# Reading an antibody interface with a DUF2218 protein, swap by swap

The target is a DUF2218 domain-containing protein from Chloroflexota. Its binding site spans helices and neighbouring loops, combining aromatic side chains with acidic and basic ones. The binder is an antibody Fv with a heavy chain (HC) and a light chain (LC).

Target sequence: MYSAVSRVKTEKASRYLKALCNHFDRKVQATYDDNHGDVQFGFGTCQMDAAGDVLTLNIQADDAEQLERVKQVVGGHLVRFAPNESLEVDWVEQA

Starting Fv: VH: EVQLVQSGAEVKKPGSSVKVSCKASGGTFNQYSVSWVRQAPGQGLEWMGVIDLLFDFTDYAQKFQGRVTITADESTSTAYMELSSLRSEDTAVYYCARSLDIVNYWAMNYWGQGTLVTVSS VL: NFMLTQPHSVSESPGKTVTISCTRSSGDIGRGYVQWYQQRPGSAPTTVIYRNNQRPSGVPDRFSGSIDSSSNSASLTISGLKTEDEADYYCQSADLKARTSVFGGGTKLTVL

Folding the sequences together gives this model.
Amino acid sequence: MYSAVSRVKTEKASRYLKALCNHFDRKVQATYDDNHGDVQFGFGTCQMDAAGDVLTLNIQADDAEQLERVKQVVGGHLVRFAPNESLEVDWVEQA
Amino acid sequence: EVQLVQSGAEVKKPGSSVKVSCKASGGTFNQYSVSWVRQAPGQGLEWMGVIDLLFDFTDYAQKFQGRVTITADESTSTAYMELSSLRSEDTAVYYCARSLDIVNYWAMNYWGQGTLVTVSS
Amino acid sequence: NFMLTQPHSVSESPGKTVTISCTRSSGDIGRGYVQWYQQRPGSAPTTVIYRNNQRPSGVPDRFSGSIDSSSNSASLTISGLKTEDEADYYCQSADLKARTSVFGGGTKLTVL
């Protein structure tokens, strides 16, 4: 099991969580509310938590290649949804 | 049975552009990745780039960054590779290949027949 | 960036076993999956191994793949060689962080 976490500082944490999950739900299985999201990509998973000004992205996959793909999909879409907010999505892998 | 059929051979002048098409049939198109690989005469395979059709991301080999554009049209199940500012060393057979499945993004399977692009003055 | 180095050629008799090596110049071979492709003269490549040791549907089980961390290499092994196995073989692996892919230089297999 490979996993990583990113904590993204933004005043729009809940708004971005819902935008991401709503977008992904059109393509894969996603469920969400204002503060929590769960996305099943097939090649990995993402659990999202919005608390105050922090959007926490917890990702998992069975191998390193799939983990990198989840990073690209989740982080890349978040940046696309926030073109005016220079967001930095930095991942810390867990042992 | 998944099949990828590429556009026909082309002869181009230096400085021009070429756009090669890759039409998929016999399976779902828009859930996979499509890679582009070229092979100069007598040489090995060279990776050019990939498009993720499910999430619409592209990655390009650094050598081709700025000259290559990979796109797709879901309505026609067709991927495209456009290479600009052509030179004689771009003479090669260009292949498209679809990923094995949604998990194995980097693993090429189902290959097109190849498209010969000749760049000569 | 890294390179994948393969022997230029190998040869072996029908019915025997051959192994083709693929050595990664930098970074860990185990951090990226290795694929193997077969290309017969005048034809498009076909995939014989993905994810180090998996065979696509239709590929005979006499094709096998492995990796070796100590030599930082991958190997394609073909047992029970047939004349139809005569082809060029390429390994391929990705640099996951750089989002790029690399092919080995290719190995010409001759079946005598």

Binder residues carry an HC or LC prefix and are numbered sequentially along each chain; residues without a prefix belong to the target. Each round is compared with the parent sequence, meaning the best design up to that point. All structures and binding effects here are computed, not measured, and may be mistaken.

## Round 1: HC Leu54→Glu and HC Trp106→Asn

HC Leu54 makes a backbone hydrogen bond to Lys27, while HC Trp106 rests against Glu65 and makes a backbone hydrogen bond to it. What happens when they become glutamate and asparagine?

The result is a large predicted loss. The variant cannot be placed reliably on the target, so its contacts offer no explanation. Losing hydrophobic bulk may matter, but neither swap is tested alone.

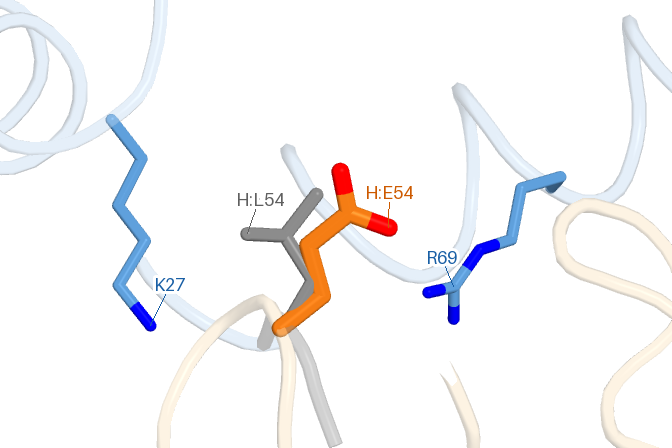
HC Leu54→Glu near Lys27 and Arg69, with the old side chain in gray, the new one in orange and target residues in blue. Throughout, dashed lines are the polar contacts of just the one model drawn; a bond that most other predictions lack is treated as absent in the text.

## Round 2: HC Asp52→Ser and LC Arg51→Lys

HC Asp52 forms a salt bridge with Arg69, and LC Arg51 forms one with Asp63. Can serine and lysine stand in for them?

This variant is predicted to bind worse, and its position on the target is uncertain. Serine has no charge, while lysine keeps its charge but lacks arginine's forked hydrogen-bonding group. Either could weaken a pairing.

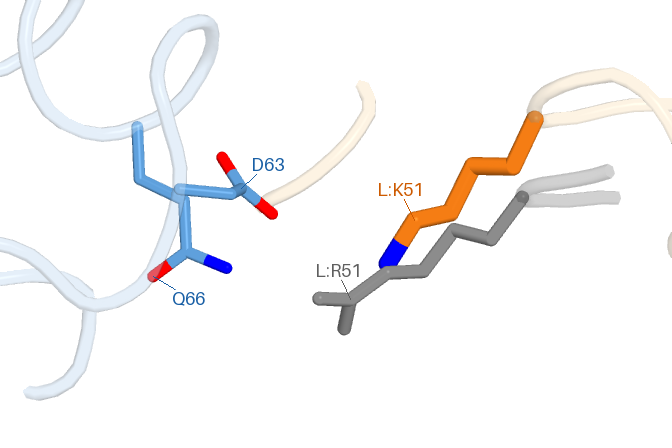
LC Arg51→Lys beside target Asp63 and Gln66.

## Round 3: HC Val103→Leu

HC Val103, in CDR-H3, lies against Gln66. What does the extra carbon of leucine do?

It is predicted to improve binding, and this variant becomes the parent sequence. HC Leu103 reaches Phe43 and makes a backbone hydrogen bond to Gln66, while HC Ile102 gains contact with Gly42. A backbone hydrogen bond to Glu65 is lost from HC Trp106, and one appears from LC Tyr33. Better reach toward the target's Gly42–Phe43 loop probably explains the gain.

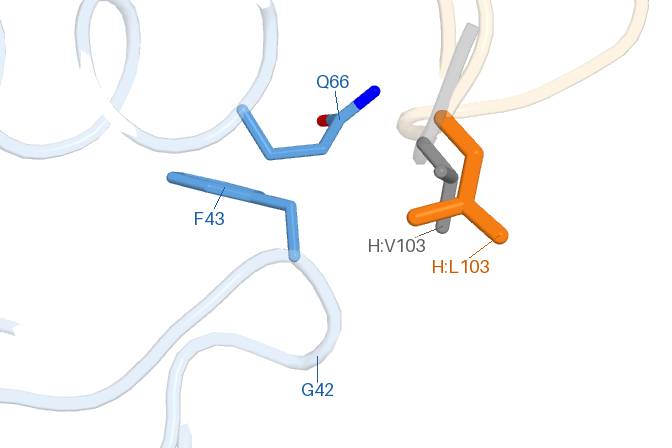
HC Val103→Leu with target Gly42, Phe43 and Gln66.

## Round 4: HC Phe55→Tyr and HC Phe57→Tyr

In CDR-H2, HC Phe55 nestles among Phe24, Phe41, Phe43, Val73 and His77, with a backbone hydrogen bond to Arg80. HC Phe57 covers Gln72, Val73, Gly76, His77 and Arg80. How does adding a hydroxyl to each ring play out?

The pair ranks far lower, and the binder shifts. HC Tyr55 picks up Lys27 but loses Phe24, His77 and Arg80. HC Tyr57 hydrogen-bonds to His77 but leaves Gln72 and Val73, and contacts elsewhere also lapse. The largely nonpolar patch may accommodate a hydroxyl poorly, though the two swaps cannot be separated.

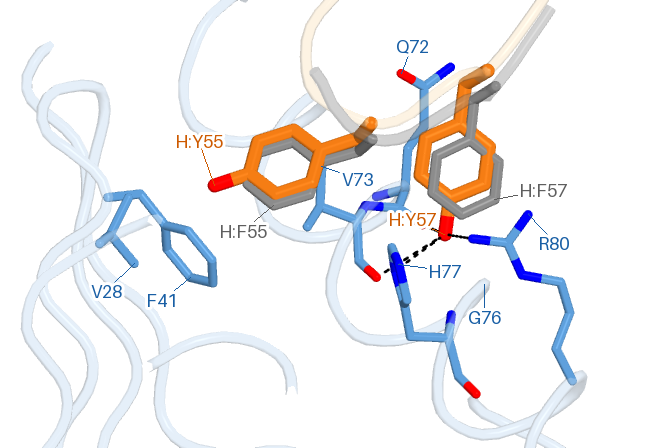
HC Phe55→Tyr and HC Phe57→Tyr among target Phe41, Val73, His77 and Arg80.

## Round 5: LC Arg51→Gly

LC Arg51, in CDR-L2, pairs with Asp63. What follows when glycine removes its side chain?

Binding is predicted to be much worse, and no dependable model of the complex emerges. Glycine cannot form the salt bridge, which is the likely cost, although it may also loosen the loop.

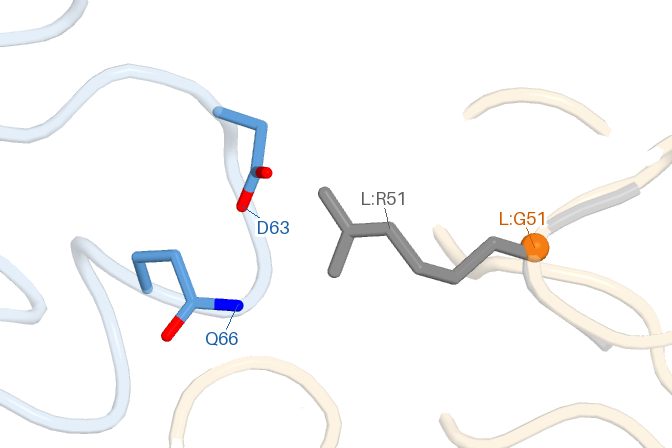
LC Arg51→Gly, overlaid on the parent's pose, near target Asp63 and Gln66.

## Round 6: HC Phe55→Glu

HC Phe55 contacts Phe24, Phe41, Phe43, Val73 and His77. How does glutamate fare in that company?

The swap is predicted to be severely damaging, with no trustworthy placement of the binder. Glutamate gives up the aromatic surface, and burying its charge among nonpolar side chains would probably mean shedding water for little return.

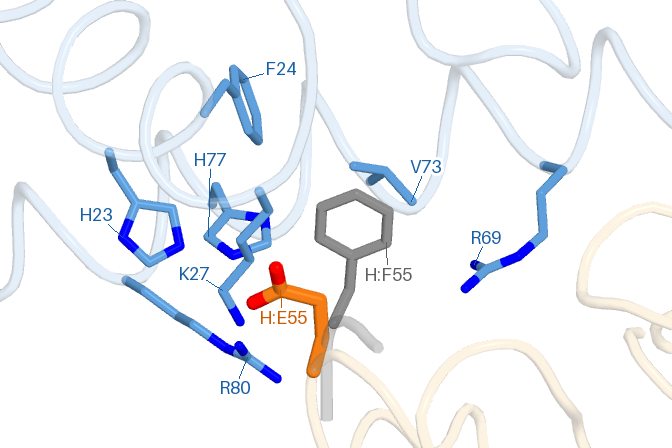
HC Phe55→Glu, overlaid on the parent's pose, with target Phe24, Lys27, Val73 and His77.

## Round 7: LC Gly32→Lys

LC Gly32, in CDR-L1, only grazes Glu65. What comes of placing lysine beside that acid?

The variant ranks lower. Lysine does form a salt bridge with Glu65, and HC Trp106 and LC Lys97 gain contacts with Gln66 and Glu68, respectively. However, HC Phe55 and HC Phe57 lose Arg80, and HC Ile102 loses Gly42. Fitting a long side chain here may cost more than the new pairing returns.

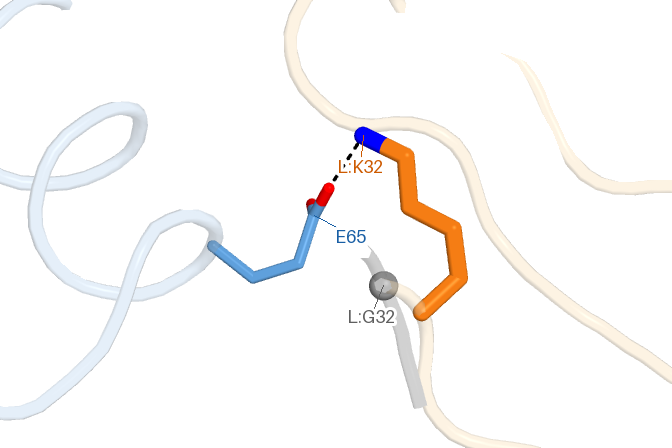
LC Gly32→Lys next to target Glu65.

## Round 8: HC Phe57→Met and HC Leu103→Arg

HC Phe57 lies along the helix from Gln72 to Arg80, while HC Leu103 touches Phe43 and makes a backbone hydrogen bond to Gln66. How do methionine and arginine compare?

Together they give a predicted gain, and both enter the parent sequence. HC Met57 keeps Gln72, Val73 and His77 but gives up Gly76 and Arg80; HC Phe55 also loses its bond to Arg80. HC Arg103 retains the Gln66 bond and trades Phe43 packing for a hydrogen bond to the Gly42 backbone. That bond or methionine's flexible fit may help, but neither swap can take sole credit.

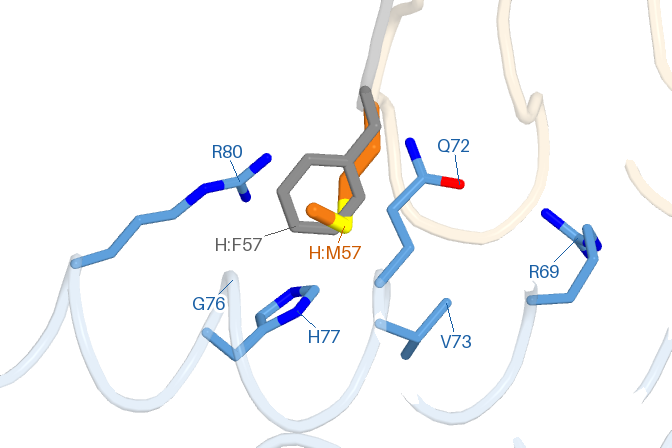
HC Phe57→Met along target Gln72, Val73, Gly76, His77 and Arg80.

## Round 9: LC Leu96→Asn

LC Leu96, in CDR-L3, sits against Ala64, Glu65 and Glu68. Does asparagine, similar in size but polar, serve as well?

It is predicted to impair binding. Asparagine stays by both glutamates but loses Ala64. Even on this acidic helix, nonpolar contact with alanine and the glutamates' carbon stems seems useful.

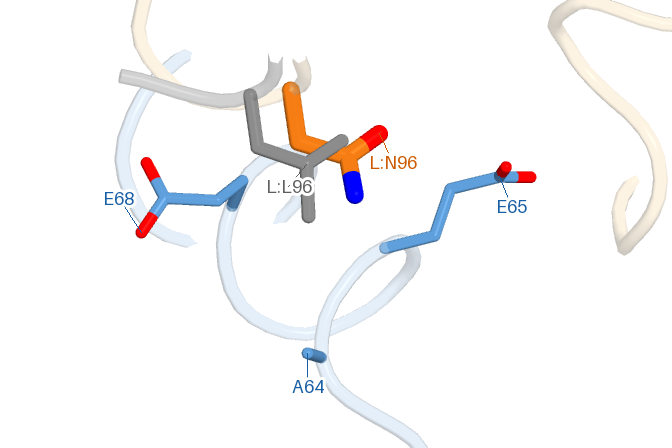
LC Leu96→Asn facing target Ala64, Glu65 and Glu68.

## Round 10: HC Phe55→Tyr and LC Arg99→Glu

HC Phe55 occupies the aromatic patch and also touches Lys27, while LC Arg99 leans on Gln72. What is the effect of tyrosine at the first position and glutamate at the second?

A large predicted loss follows, and the binding geometry is unresolved. Both variants containing HC Tyr55 fare poorly, which casts suspicion on the hydroxyl. Each carries another swap, however, and the charge reversal could contribute here.

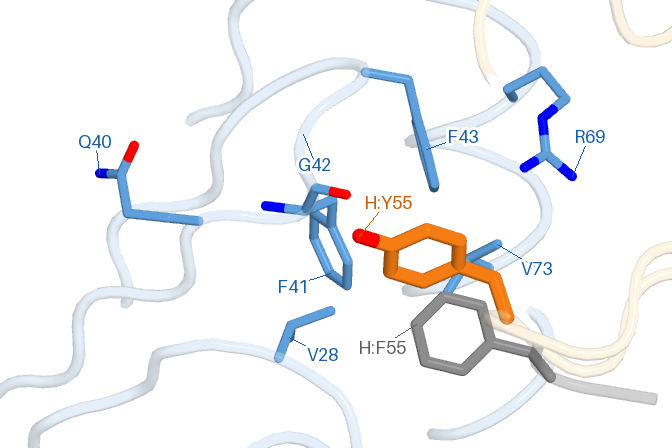
HC Phe55→Tyr, overlaid on the parent's pose, near target Val28, Phe41, Phe43 and Val73.

## Round 11: LC Arg31→Glu and LC Leu96→Ile

LC Arg31 touches Ala64 and forms salt bridges with Glu68 and Glu93. LC Leu96 contacts Ala64, Glu65 and Glu68. What if the former becomes glutamate and the latter isoleucine?

The pair is predicted to be tolerated, ranking about level, and the parent sequence stays. LC Ile96 preserves leucine's contacts, whereas LC Glu31 loses the bridges and scarcely reaches Ala64. Those bridges may be worth little, perhaps because water competes for the charges.

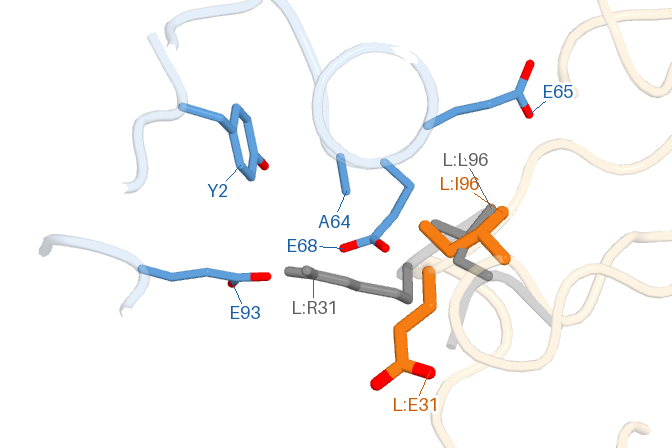
LC Arg31→Glu and LC Leu96→Ile with target Ala64, Glu65, Glu68 and Glu93.

## Round 12: LC Gly32→Arg

LC Gly32 still makes only glancing contact with Glu65. How does arginine do in its place?

This design is predicted to bind worse. Arginine finds no lasting partner on the target. Taken with the lysine result, this suggests that glycine's small size or backbone freedom suits the loop better than a long, positive side chain.

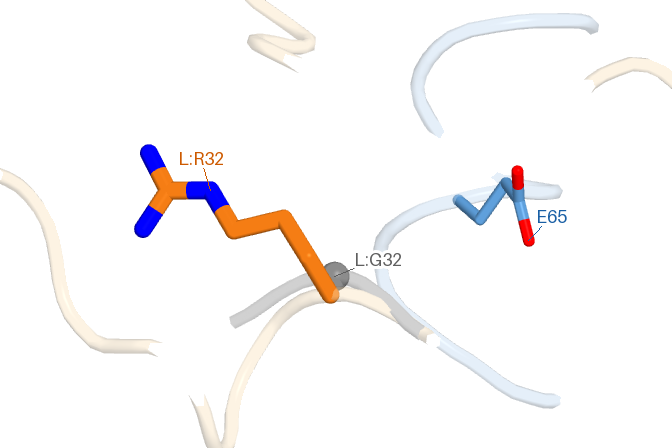
LC Gly32→Arg near target Glu65.

## Round 13: LC Tyr33→Lys

LC Tyr33 lies against Asp63 and Glu65, with a hydrogen bond to the first and a backbone hydrogen bond to the second. What changes with lysine?

Predicted binding is essentially unchanged, and the swap is not carried forward. Lysine keeps the packing and the backbone bond but loses the hydrogen bond to Asp63. The ring appears replaceable, perhaps because lysine offers a long carbon stem and a charge suited to acidic neighbours.

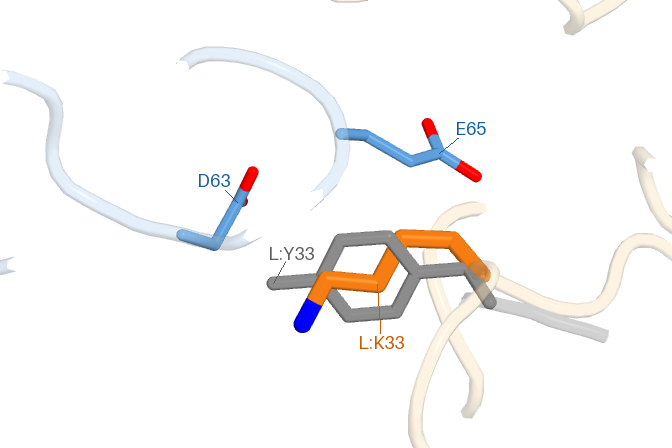
LC Tyr33→Lys against target Asp63 and Glu65.

## Round 14: HC Tyr105→His

HC Tyr105, in CDR-H3, rests on Arg69. Does histidine's smaller ring make a difference?

The variant ranks about the same, so the parent sequence keeps tyrosine. Histidine also lies against Arg69, suggesting that either flat ring can provide this contact.

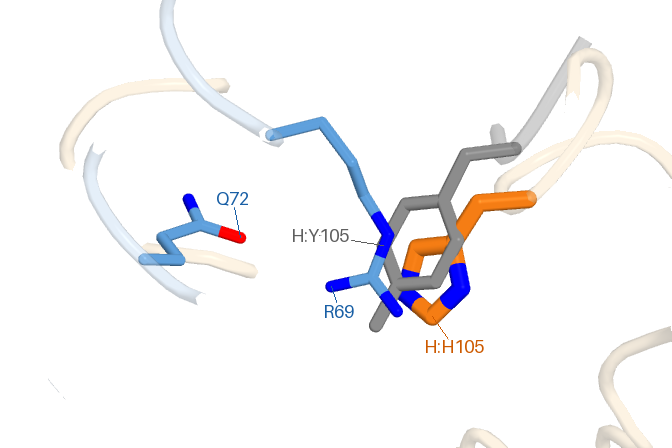
HC Tyr105→His beside target Arg69 and Gln72.

## Round 15: LC Arg51→Tyr

LC Arg51 holds its salt bridge with Asp63. How does a large, neutral tyrosine perform there?

The outcome is a predicted loss. Tyrosine hydrogen-bonds to Gln66 instead, and HC Ile102 loses contact with Gly42. The new bond may partly compensate for the missing bridge, which would fit the steeper drop with glycine.

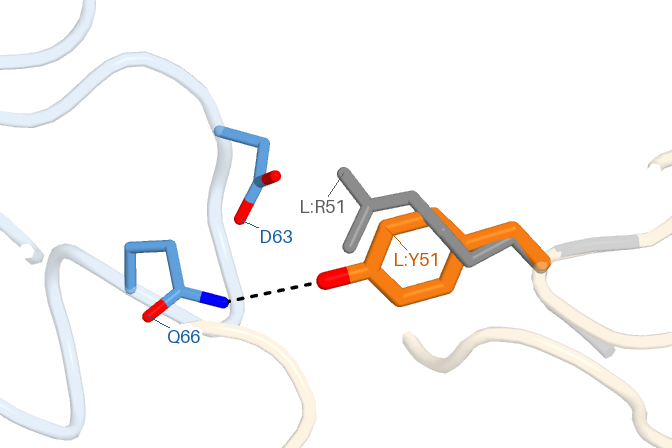
LC Arg51→Tyr with target Asp63 and Gln66.

## Round 16: HC Arg103→Asp

HC Arg103 hydrogen-bonds to the Gly42 backbone and makes a backbone hydrogen bond to Gln66. Where does aspartate rank?

It ranks far lower. Both bonds disappear, aspartate merely brushes Phe43 and Gln66, and HC Ile102 leaves Gly42. A short acid probably offers neither the nonpolar packing of valine and leucine nor arginine's long-reaching hydrogen-bond donors.

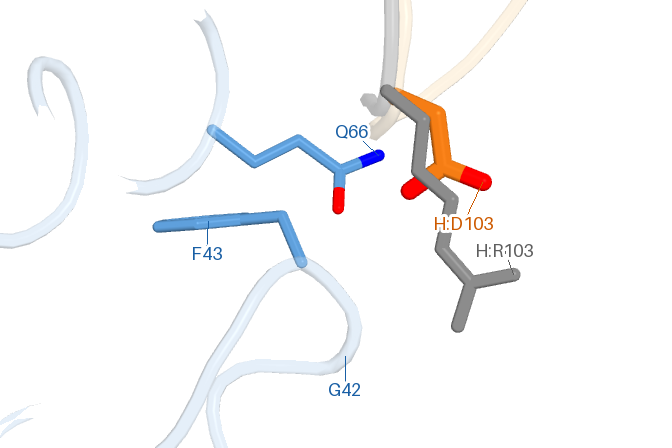
HC Arg103→Asp near target Gly42, Phe43 and Gln66.

## Round 17: HC Asp52→Gln and HC Tyr105→Asp

Arg69 pairs with HC Asp52 and lies against HC Tyr105. What happens when glutamine and aspartate replace them, moving the negative charge from CDR-H2 to CDR-H3?

The combination is predicted to impair binding greatly. HC Asp105 touches Arg69 and forms a salt bridge with it, while HC Gln52 hardly engages Arg69 or Gln72. HC Ile102 gains a backbone hydrogen bond to Arg69 but loses Gly42. The relocated bridge apparently cannot replace the original acid and ring, though either swap could dominate the loss.

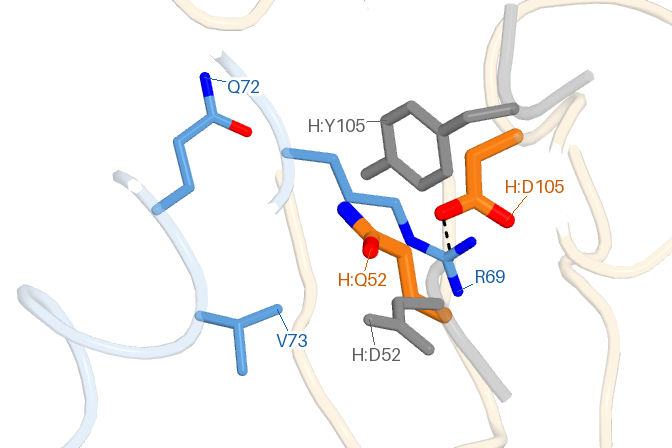
HC Asp52→Gln and HC Tyr105→Asp around target Arg69, Gln72 and Val73.

## The resulting design

The best design comes from round 8 and differs from the start by HC Phe57→Met and HC Val103→Arg. It is predicted to bind far better than the starting Fv, with moderate confidence in the modelled interface.

Final Fv: VH: EVQLVQSGAEVKKPGSSVKVSCKASGGTFNQYSVSWVRQAPGQGLEWMGVIDLLFDMTDYAQKFQGRVTITADESTSTAYMELSSLRSEDTAVYYCARSLDIRNYWAMNYWGQGTLVTVSS VL: NFMLTQPHSVSESPGKTVTISCTRSSGDIGRGYVQWYQQRPGSAPTTVIYRNNQRPSGVPDRFSGSIDSSSNSASLTISGLKTEDEADYYCQSADLKARTSVFGGGTKLTVL

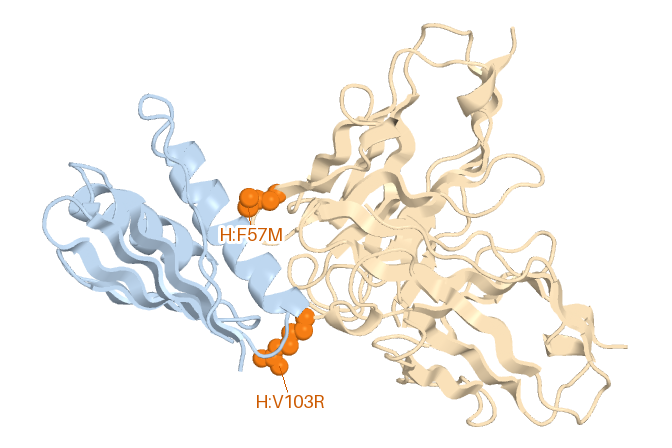
The whole final complex, with the target in pale blue, the binder in pale orange, and HC Met57 and HC Arg103 as orange spheres.

## What this target wants from a binder

The predictions favor phenylalanine at HC 55 against the patch around Phe24, Phe41 and Phe43, and arginine at LC 51 opposite Asp63. At HC 103 they favor a side chain that reaches the Gly42–Phe43 loop: leucine, or arginine in combination with methionine at HC 57. LC 96 appears best kept aliphatic against Ala64, and LC 32 as glycine. Arg69 seems best served by a ring at HC 105 and aspartate at HC 52, though the evidence for that aspartate comes only from paired swaps.

There is predicted latitude for lysine at LC 33, histidine at HC 105, and glutamate at LC 31 alongside isoleucine at LC 96. The predictions disfavor acids at HC 55 or HC 103, long basic residues at LC 32, and asparagine at LC 96. With less certainty about which swap is responsible, they also argue against tyrosine at HC 55 and against making HC Leu54 and HC Trp106 polar together. A new salt bridge or hydrogen bond does not ensure a predicted gain, so each should be weighed against the contacts it displaces.